Researcher: The target is an HTH merR-type domain-containing protein from Alloprevotella.

Target sequence: MPDNTGKDLKMFYSISEVAEMFDVQPTLLRYWEKHFPQIAPKRLNRNVRQYTQDEINKIRVVYNLVKVRGLKLDAAAKLIKKNRGGEEKKTEVVTLLQDIREELLTIKDKLNQL

Starting antibody Fv, numbered sequentially along each chain: VH: QVQLQESGPGLVKPSETLSLTCTVSGGSMSDLVFTWIRQPPGKGLEWIGYINDDGSDEYNPSLKSRVTISVDTSKSQFSLKLSSVTAADTAVYYCATQSYIGGLLLSGADVWGHGTTVTVSS VL: DIQMTQSPSSVSASVGDRVTITCRASQGVSSYLAWYQQKPGKAPKLLIYAASSLQSGVPSRFSGSGSGTDFTLTISSLQPEDFATYYCQQIKYDSWTFGQGTKVEIK

Predicted starting complex, target first:
């Protein structure tokens, strides 16, 4: 209960909780499992998925490639395969920073138009 | 683009099971969500449920205890079963599909069948 | 379950009029909102998806706006073929609820 962070971390998240984190539909997460086999949450039964933080991090990579950057599914899958392993975490950070940079440039452009 | 056609009996007796089939032609069944919608006479559209191509399904809570949607990709079909029907289940029944666009589910139902009228009468 | 409420229930208008239909969700649906047109005896037709994106083949006089809970369908200059009933639908959550419909009639 008390620890150095003072925060509670869940061991498992439901599909609805994960969908809300990314502002996507639950059925989209099921569809991504078909196309990105590295996303493999445990099943309590046929229809109940449990997501660990590791699964959520894999979904975040897909989310950034597909929804934020607009890559087609095949291109995103190839890119993830190319960067498998230790490079996957480095690629996630670089991709996230690039996405943040683009969002900041968009905000700057909107402010300059005022 | 796929094309959809509903089929099934137009008359069903109360307490029996309504069973409809939607035949998919002119394209792949991959990357689609398969949906059933109904419309009672003179009333609005009511969503019944959907099924993904992997078999994951969801239903309107008001119908959930009585409804099953199934998909058979080998026959290019998906189906609706609604048990224990009453006169309130009289409606035009539509099948529809929704497409994934760019790996995202942003579209609404972009392809519809022509609709089939089902009457529940003694 | 998410309630979708359309206003008005009906509108009487003339060719050339600007028509505005609203749709309100009982909770936020982001931009996961579609608009449909339905003529008597026909299946509905998708007009707008993702709140504001025009479906292929739909005339540019149709436009959608809004996000979250409040959405608007606008017909900028009503044409004779636009007299129909219009429905909104949310697809954010697994229960894909329709609004009750708005009928656009000849004045």

Modeller: All structures and binding effects here come from computation, not measurement.

Researcher: What happens with light-chain S to G at position 30 and D to N at position 94?

Modeller: Predicted binding is reduced. In CDR-L1, glycine lacks the hydroxyl that hydrogen bonds to target D23. In CDR-L3, neutral asparagine gives up aspartate's salt bridge with target R30 and only grazes target S16 and P26. Either loss could be responsible.

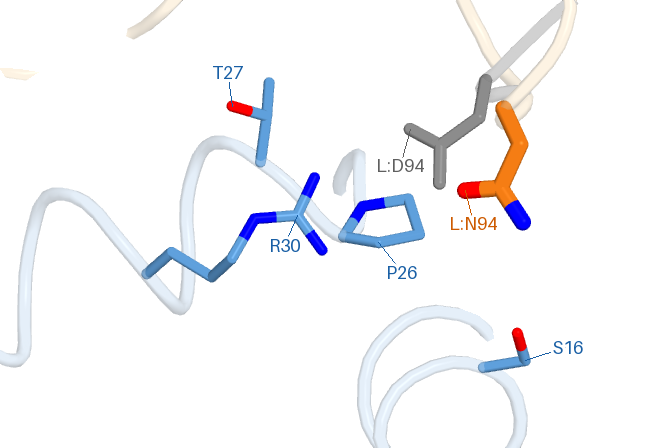
Light-chain D to N at position 94, with the old side chain gray, the new one orange, and target S16, P26, T27 and R30 blue. Here and below, any dashes link polar atoms that lie close in one sampled model; the text counts only contacts that most of the models share.

Researcher: And heavy-chain Y to W at position 50 with light-chain Y to R at position 32?

Modeller: That is computed to be strongly unfavorable. In the incumbent, still the starting design, heavy-chain Y50 rests on target T27 and hydrogen bonds to R30. Light-chain Y32 lies against target D23 and Q25, bonding to the D23 backbone and K67. The new design cannot be placed reliably, so its contacts are unknown.

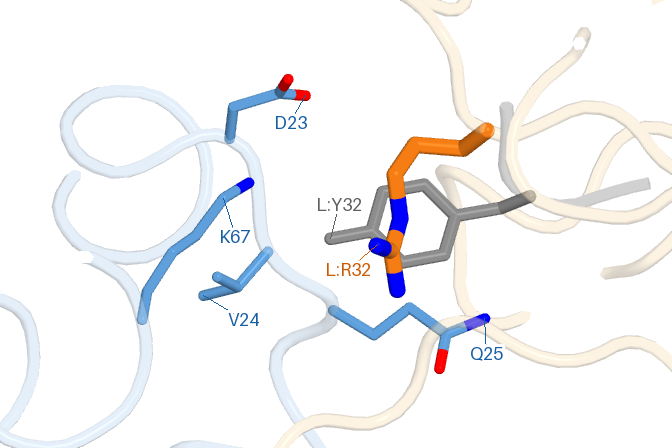
Light-chain Y to R at position 32, with target D23, Q25 and K67.

Researcher: What about heavy-chain Y to E at position 50 and light-chain Y to F at position 32?

Modeller: Predicted binding is essentially unchanged, so the incumbent stays. Heavy-chain E50 hydrogen bonds to target T27 instead of R30. Light-chain F32 loses tyrosine's hydrogen bonds but still covers target D23 and Q25. New contacts, including heavy-chain L105 against target T27 and L28, may offset the losses.

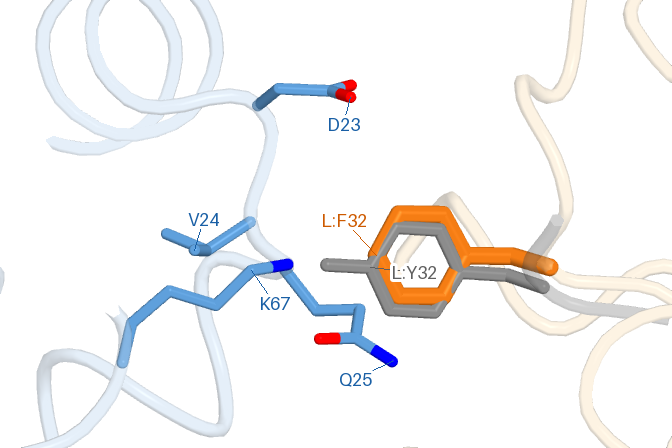
Light-chain Y to F at position 32, with target D23, Q25 and K67.

Researcher: How do light-chain Y to D at position 32 and I to T at position 91 fare?

Modeller: They are computed to be unfavorable. Light-chain D32 hydrogen bonds to target Q25 but loses contact with D23 and K67. An acid plausibly makes a poor neighbor for target D23. Light-chain position 91 only brushes target Q25 with either side chain.

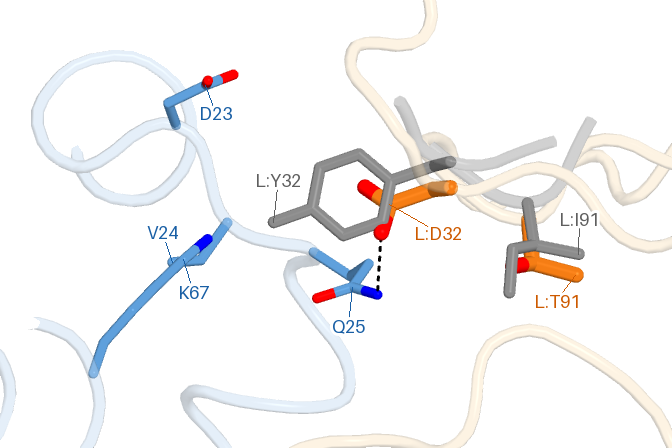
Light-chain Y to D at position 32 and I to T at position 91, with target D23, Q25 and K67.

Researcher: What about heavy-chain Y to F at position 100 and S to D at position 107?

Modeller: Predicted binding is improved, and this design becomes the incumbent. Both mutations sit in CDR-H3. F100 keeps the ring against target L28 and Y31, suggesting the hydroxyl is dispensable. D107 hydrogen bonds to target Q25, where serine had no lasting contact, though heavy-chain L105 loses its backbone bond to Q25. In CDR-H2, D54 and D57 gain salt bridges with target R43 and R46, respectively. Neither mutation can be credited alone.

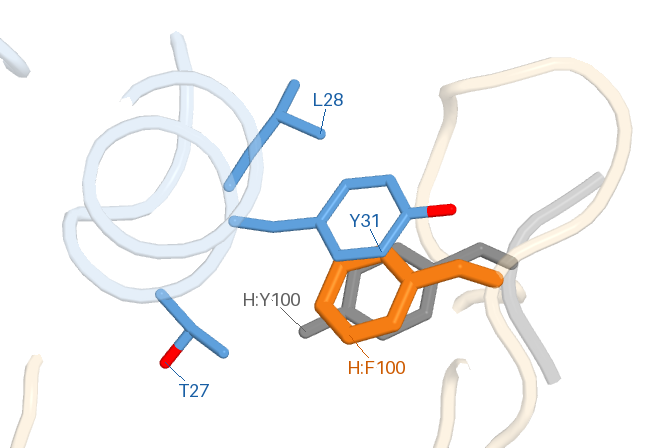
Heavy-chain Y to F at position 100, with target T27, L28 and Y31.

Researcher: And heavy-chain V to H at position 33 with D to L at position 57?

Modeller: Predicted binding is sharply reduced. Heavy-chain H33 presses on target T27, which valine only skimmed. But leucine cannot reproduce aspartate's salt bridge with target R46 or its hydrogen bonding to N47, and heavy-chain F100 slips off target L28. These losses may outweigh the added packing.

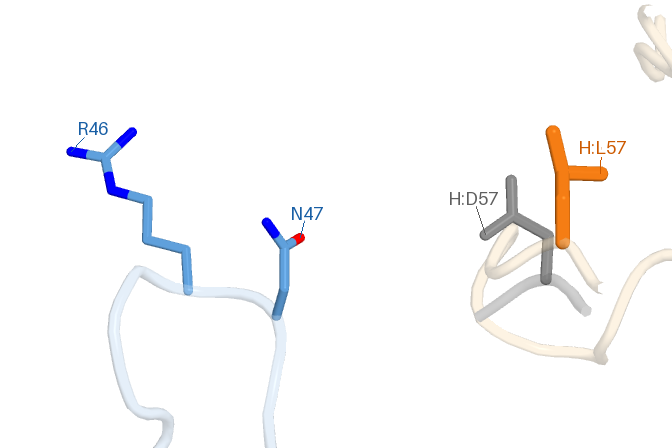
Heavy-chain D to L at position 57, with target R46 and N47.

Researcher: What comes of heavy-chain S to R at position 56 and light-chain Y to S at position 32?

Modeller: The pair is computed to be highly unfavorable. Heavy-chain R56 trades serine's hydrogen bond to target R49 for one to the N47 backbone, and brings a positive charge close to target R30, probably causing repulsion. Heavy-chain D54 loses its salt bridges with target R43 and R49, while the small light-chain S32 gives up target D23.

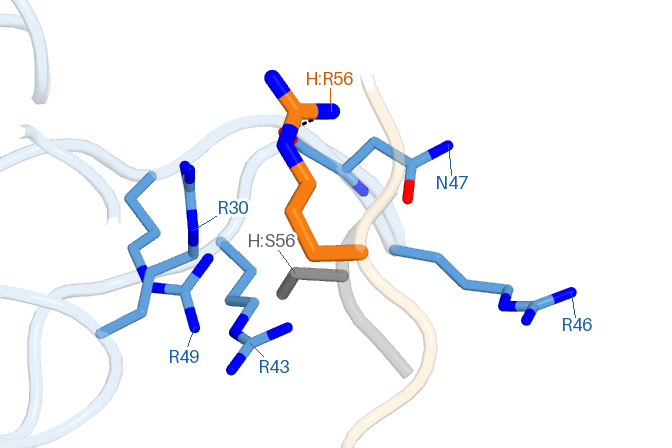
Heavy-chain S to R at position 56, with target R30, R43, N47 and R49.

Researcher: How about heavy-chain D to Y at position 31 and light-chain S to K at position 30?

Modeller: Predicted binding is greatly reduced. The new CDR-H1 tyrosine lies against target Y31 and H35 without aspartate's hydrogen bonds to them. Light-chain K30 replaces a hydrogen bond to target D23 with salt bridges to E20 and D23. Those look attractive, so the lost aspartate may be the cost, though exposed salt bridges often contribute little.

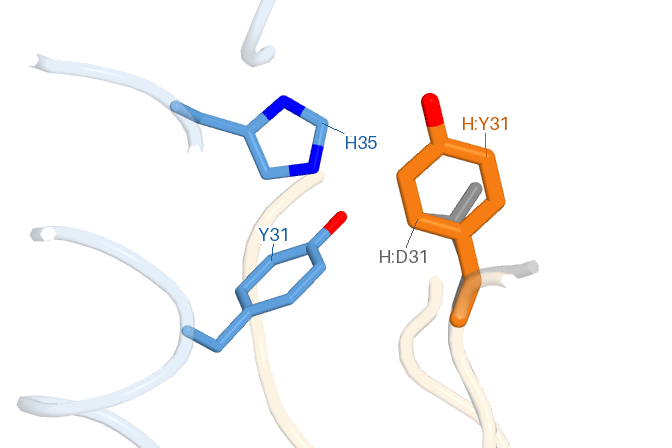
Heavy-chain D to Y at position 31, with target Y31 and H35.

Researcher: And heavy-chain D to K at position 31 with D to S at position 54?

Modeller: This is computed to be unfavorable. Heavy-chain K31 loses the hydrogen bonds to target Y31 and H35. Heavy-chain S54 touches target K34 but forfeits the salt bridges with R43 and R49, and nearby heavy-chain D57 lets go of target R46 and N47. Removing acids seems ill suited to this basic surface.

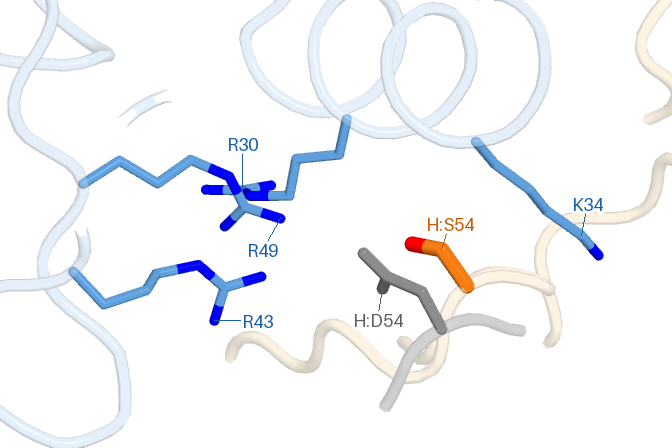
Heavy-chain D to S at position 54, with target K34, R43 and R49.

Researcher: What about heavy-chain L to Y at position 104 and light-chain D to E at position 94?

Modeller: Predicted binding is much reduced. Heavy-chain Y104 keeps leucine's packing against target V66 and K67 and adds hydrogen bonds to their backbone. Light-chain E94 preserves both the contact with target P26 and the salt bridge with R30. The contacts do not explain this drop.

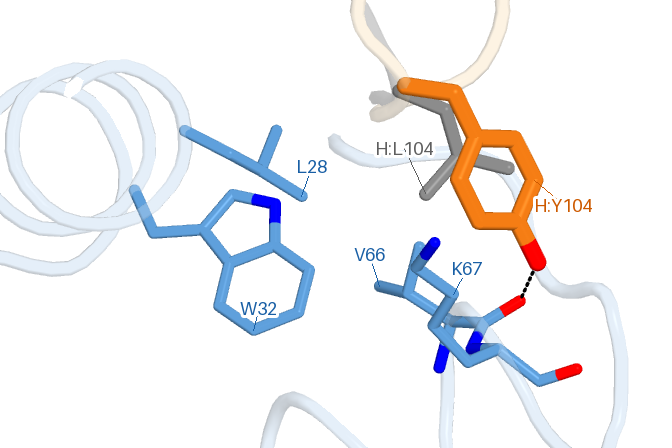
Heavy-chain L to Y at position 104, with target W32, V66 and K67.

Researcher: How do heavy-chain L to S at position 105 and light-chain Y to H at position 32 fare?

Modeller: They are computed to be favorable, and both join the incumbent. Light-chain H32 keeps the hydrogen bond to target D23's backbone, adds one to its side chain, and nestles against D23 and V24. A compact polar ring may suit that loop. Heavy-chain position 105 stays in glancing contact with target Q25, T27 and L28, but serine could still contribute. Elsewhere, heavy-chain D31 exchanges its hydrogen bond to target Y31 for a salt bridge with K34.

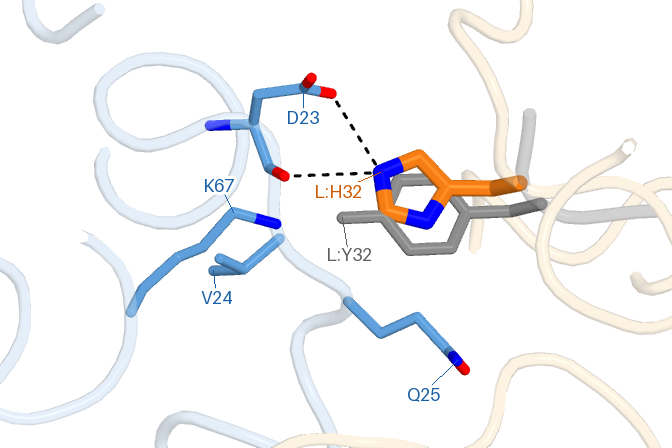
Light-chain Y to H at position 32, with target D23, V24 and Q25.

Researcher: And heavy-chain E to I at position 58 with F to P at position 100?

Modeller: Predicted binding is steeply reduced. Isoleucine leans on target R30, which the incumbent's glutamate hardly reaches. Phenylalanine spans target T27, L28 and Y31, whereas proline meets only Y31 and may distort CDR-H3. Heavy-chain V33 and N52 also lose contacts with target T27, suggesting a poorer fit along that helix.

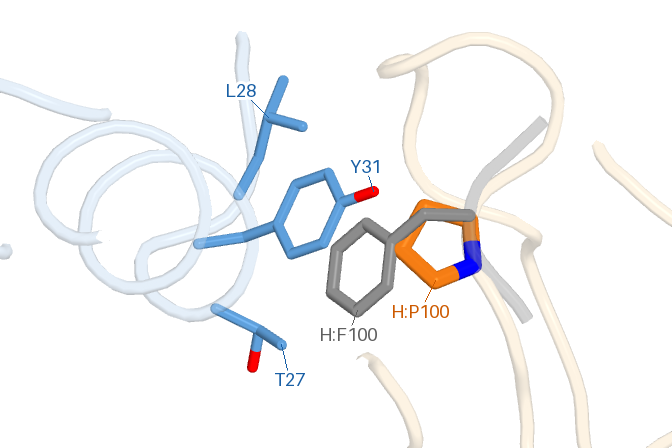
Heavy-chain F to P at position 100, with target T27, L28 and Y31.

Researcher: What happens with heavy-chain N to D at position 52 and L to G at position 104?

Modeller: Predicted binding is improved, making this the incumbent. Heavy-chain D52 turns a hydrogen bond with target R30 into a salt bridge and still bonds to T27. Heavy-chain G104 gives up packing against target V66 and K67, but its backbone now hydrogen bonds to K67, as does heavy-chain S105. Charge pairing, a more flexible loop, or both may account for the gain, which comes despite heavy-chain S56 losing its bonds to target R46 and R49.

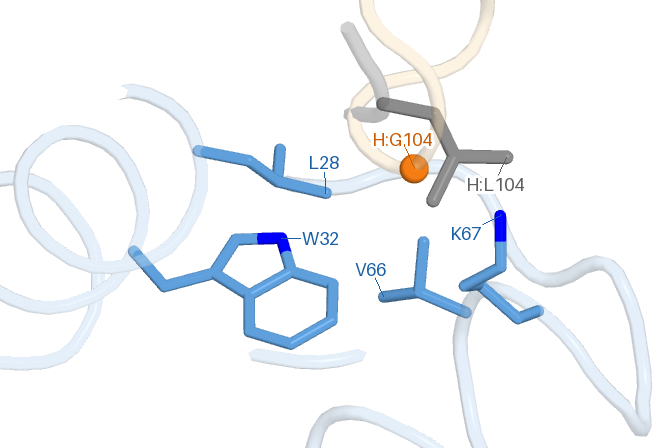
Heavy-chain L to G at position 104, with target W32, V66 and K67.

Researcher: How about heavy-chain G to A at position 102 and G to K at position 103?

Modeller: That is computed to be very unfavorable. Heavy-chain position 102 only skims target V66 and L71 either way. Heavy-chain K103 loses glycine's backbone hydrogen bond to target W32, and neighboring G104 loses its own to target K67. The loop may need a shape that glycine adopts more easily.

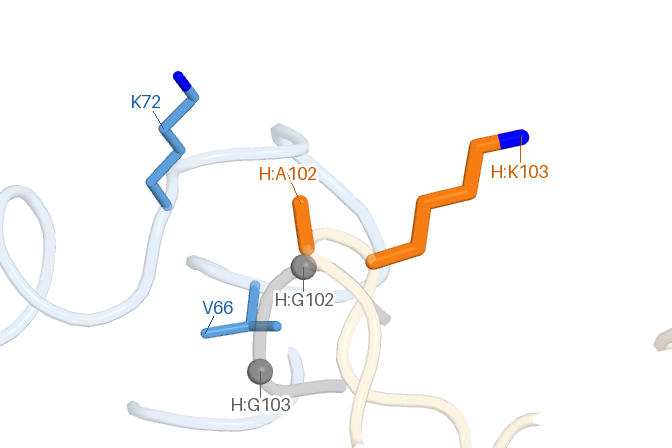
Heavy-chain G to A at position 102 and G to K at position 103, with target V66 and K72 and the old binder overlaid on the new pose.

Researcher: And heavy-chain S to G at position 56 with F to W at position 100?

Modeller: Predicted binding is reduced. Glycine loses serine's hydrogen bond and packing with target R30. Tryptophan covers target T27, L28 and Y31 as phenylalanine does, but its bulk may shift the loop: heavy-chain S105 loses its bond to target K67, and heavy-chain L106 its packing with target Q25. Either mutation could be at fault.

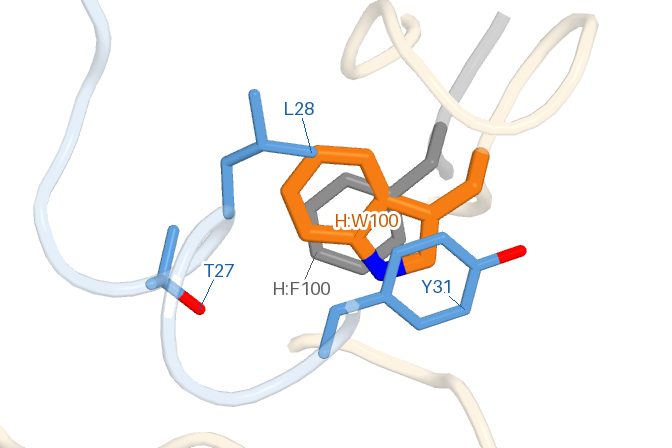
Heavy-chain F to W at position 100, with target T27, L28 and Y31.

Researcher: Which design is best overall?

Modeller: The incumbent carrying heavy-chain D52, F100, G104, S105 and D107 with light-chain H32. Its predicted binding is greatly improved over the start, and its interface is modelled with confidence.

Its sequence: VH: QVQLQESGPGLVKPSETLSLTCTVSGGSMSDLVFTWIRQPPGKGLEWIGYIDDDGSDEYNPSLKSRVTISVDTSKSQFSLKLSSVTAADTAVYYCATQSFIGGGSLDGADVWGHGTTVTVSS VL: DIQMTQSPSSVSASVGDRVTITCRASQGVSSHLAWYQQKPGKAPKLLIYAASSLQSGVPSRFSGSGSGTDFTLTISSLQPEDFATYYCQQIKYDSWTFGQGTKVEIK

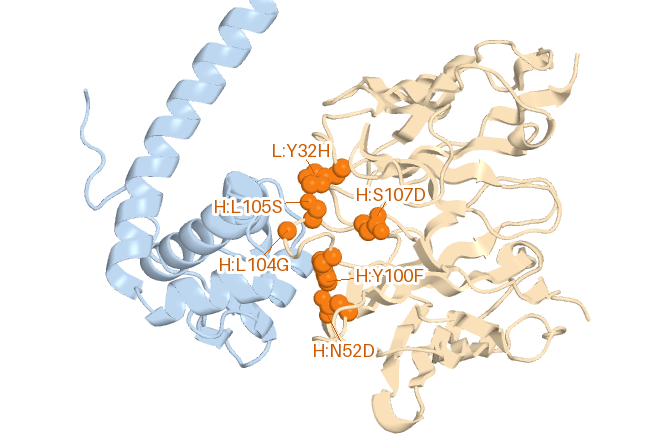
The whole final complex, with the target pale blue, the binder pale orange, and side chains that differ from the start as orange spheres.

Researcher: What does this target want from a binder?

Modeller: The predictions favor acids facing its basic patch: heavy-chain D31 and D53 at target K34, D52 at target R30, and D54 at target R49, with heavy-chain Y50 and S56 also hydrogen bonding to R30. The target's acidic E20 and D23 pair with light-chain K92.

They also favor a phenyl ring at heavy-chain position 100 across target T27, L28 and Y31, and small residues at heavy-chain positions 103 to 105 that hydrogen bond to target W32 and K67. At light-chain position 32, an aromatic ring appears to suit the target loop from D23 to Q25, with histidine in the best design.

They argue against removing the heavy-chain acids, placing positive charge beside target R30, putting proline or extra bulk in CDR-H3, and dropping the ring at light-chain position 32. Because the mutations come in pairs, each single-position preference remains an inference.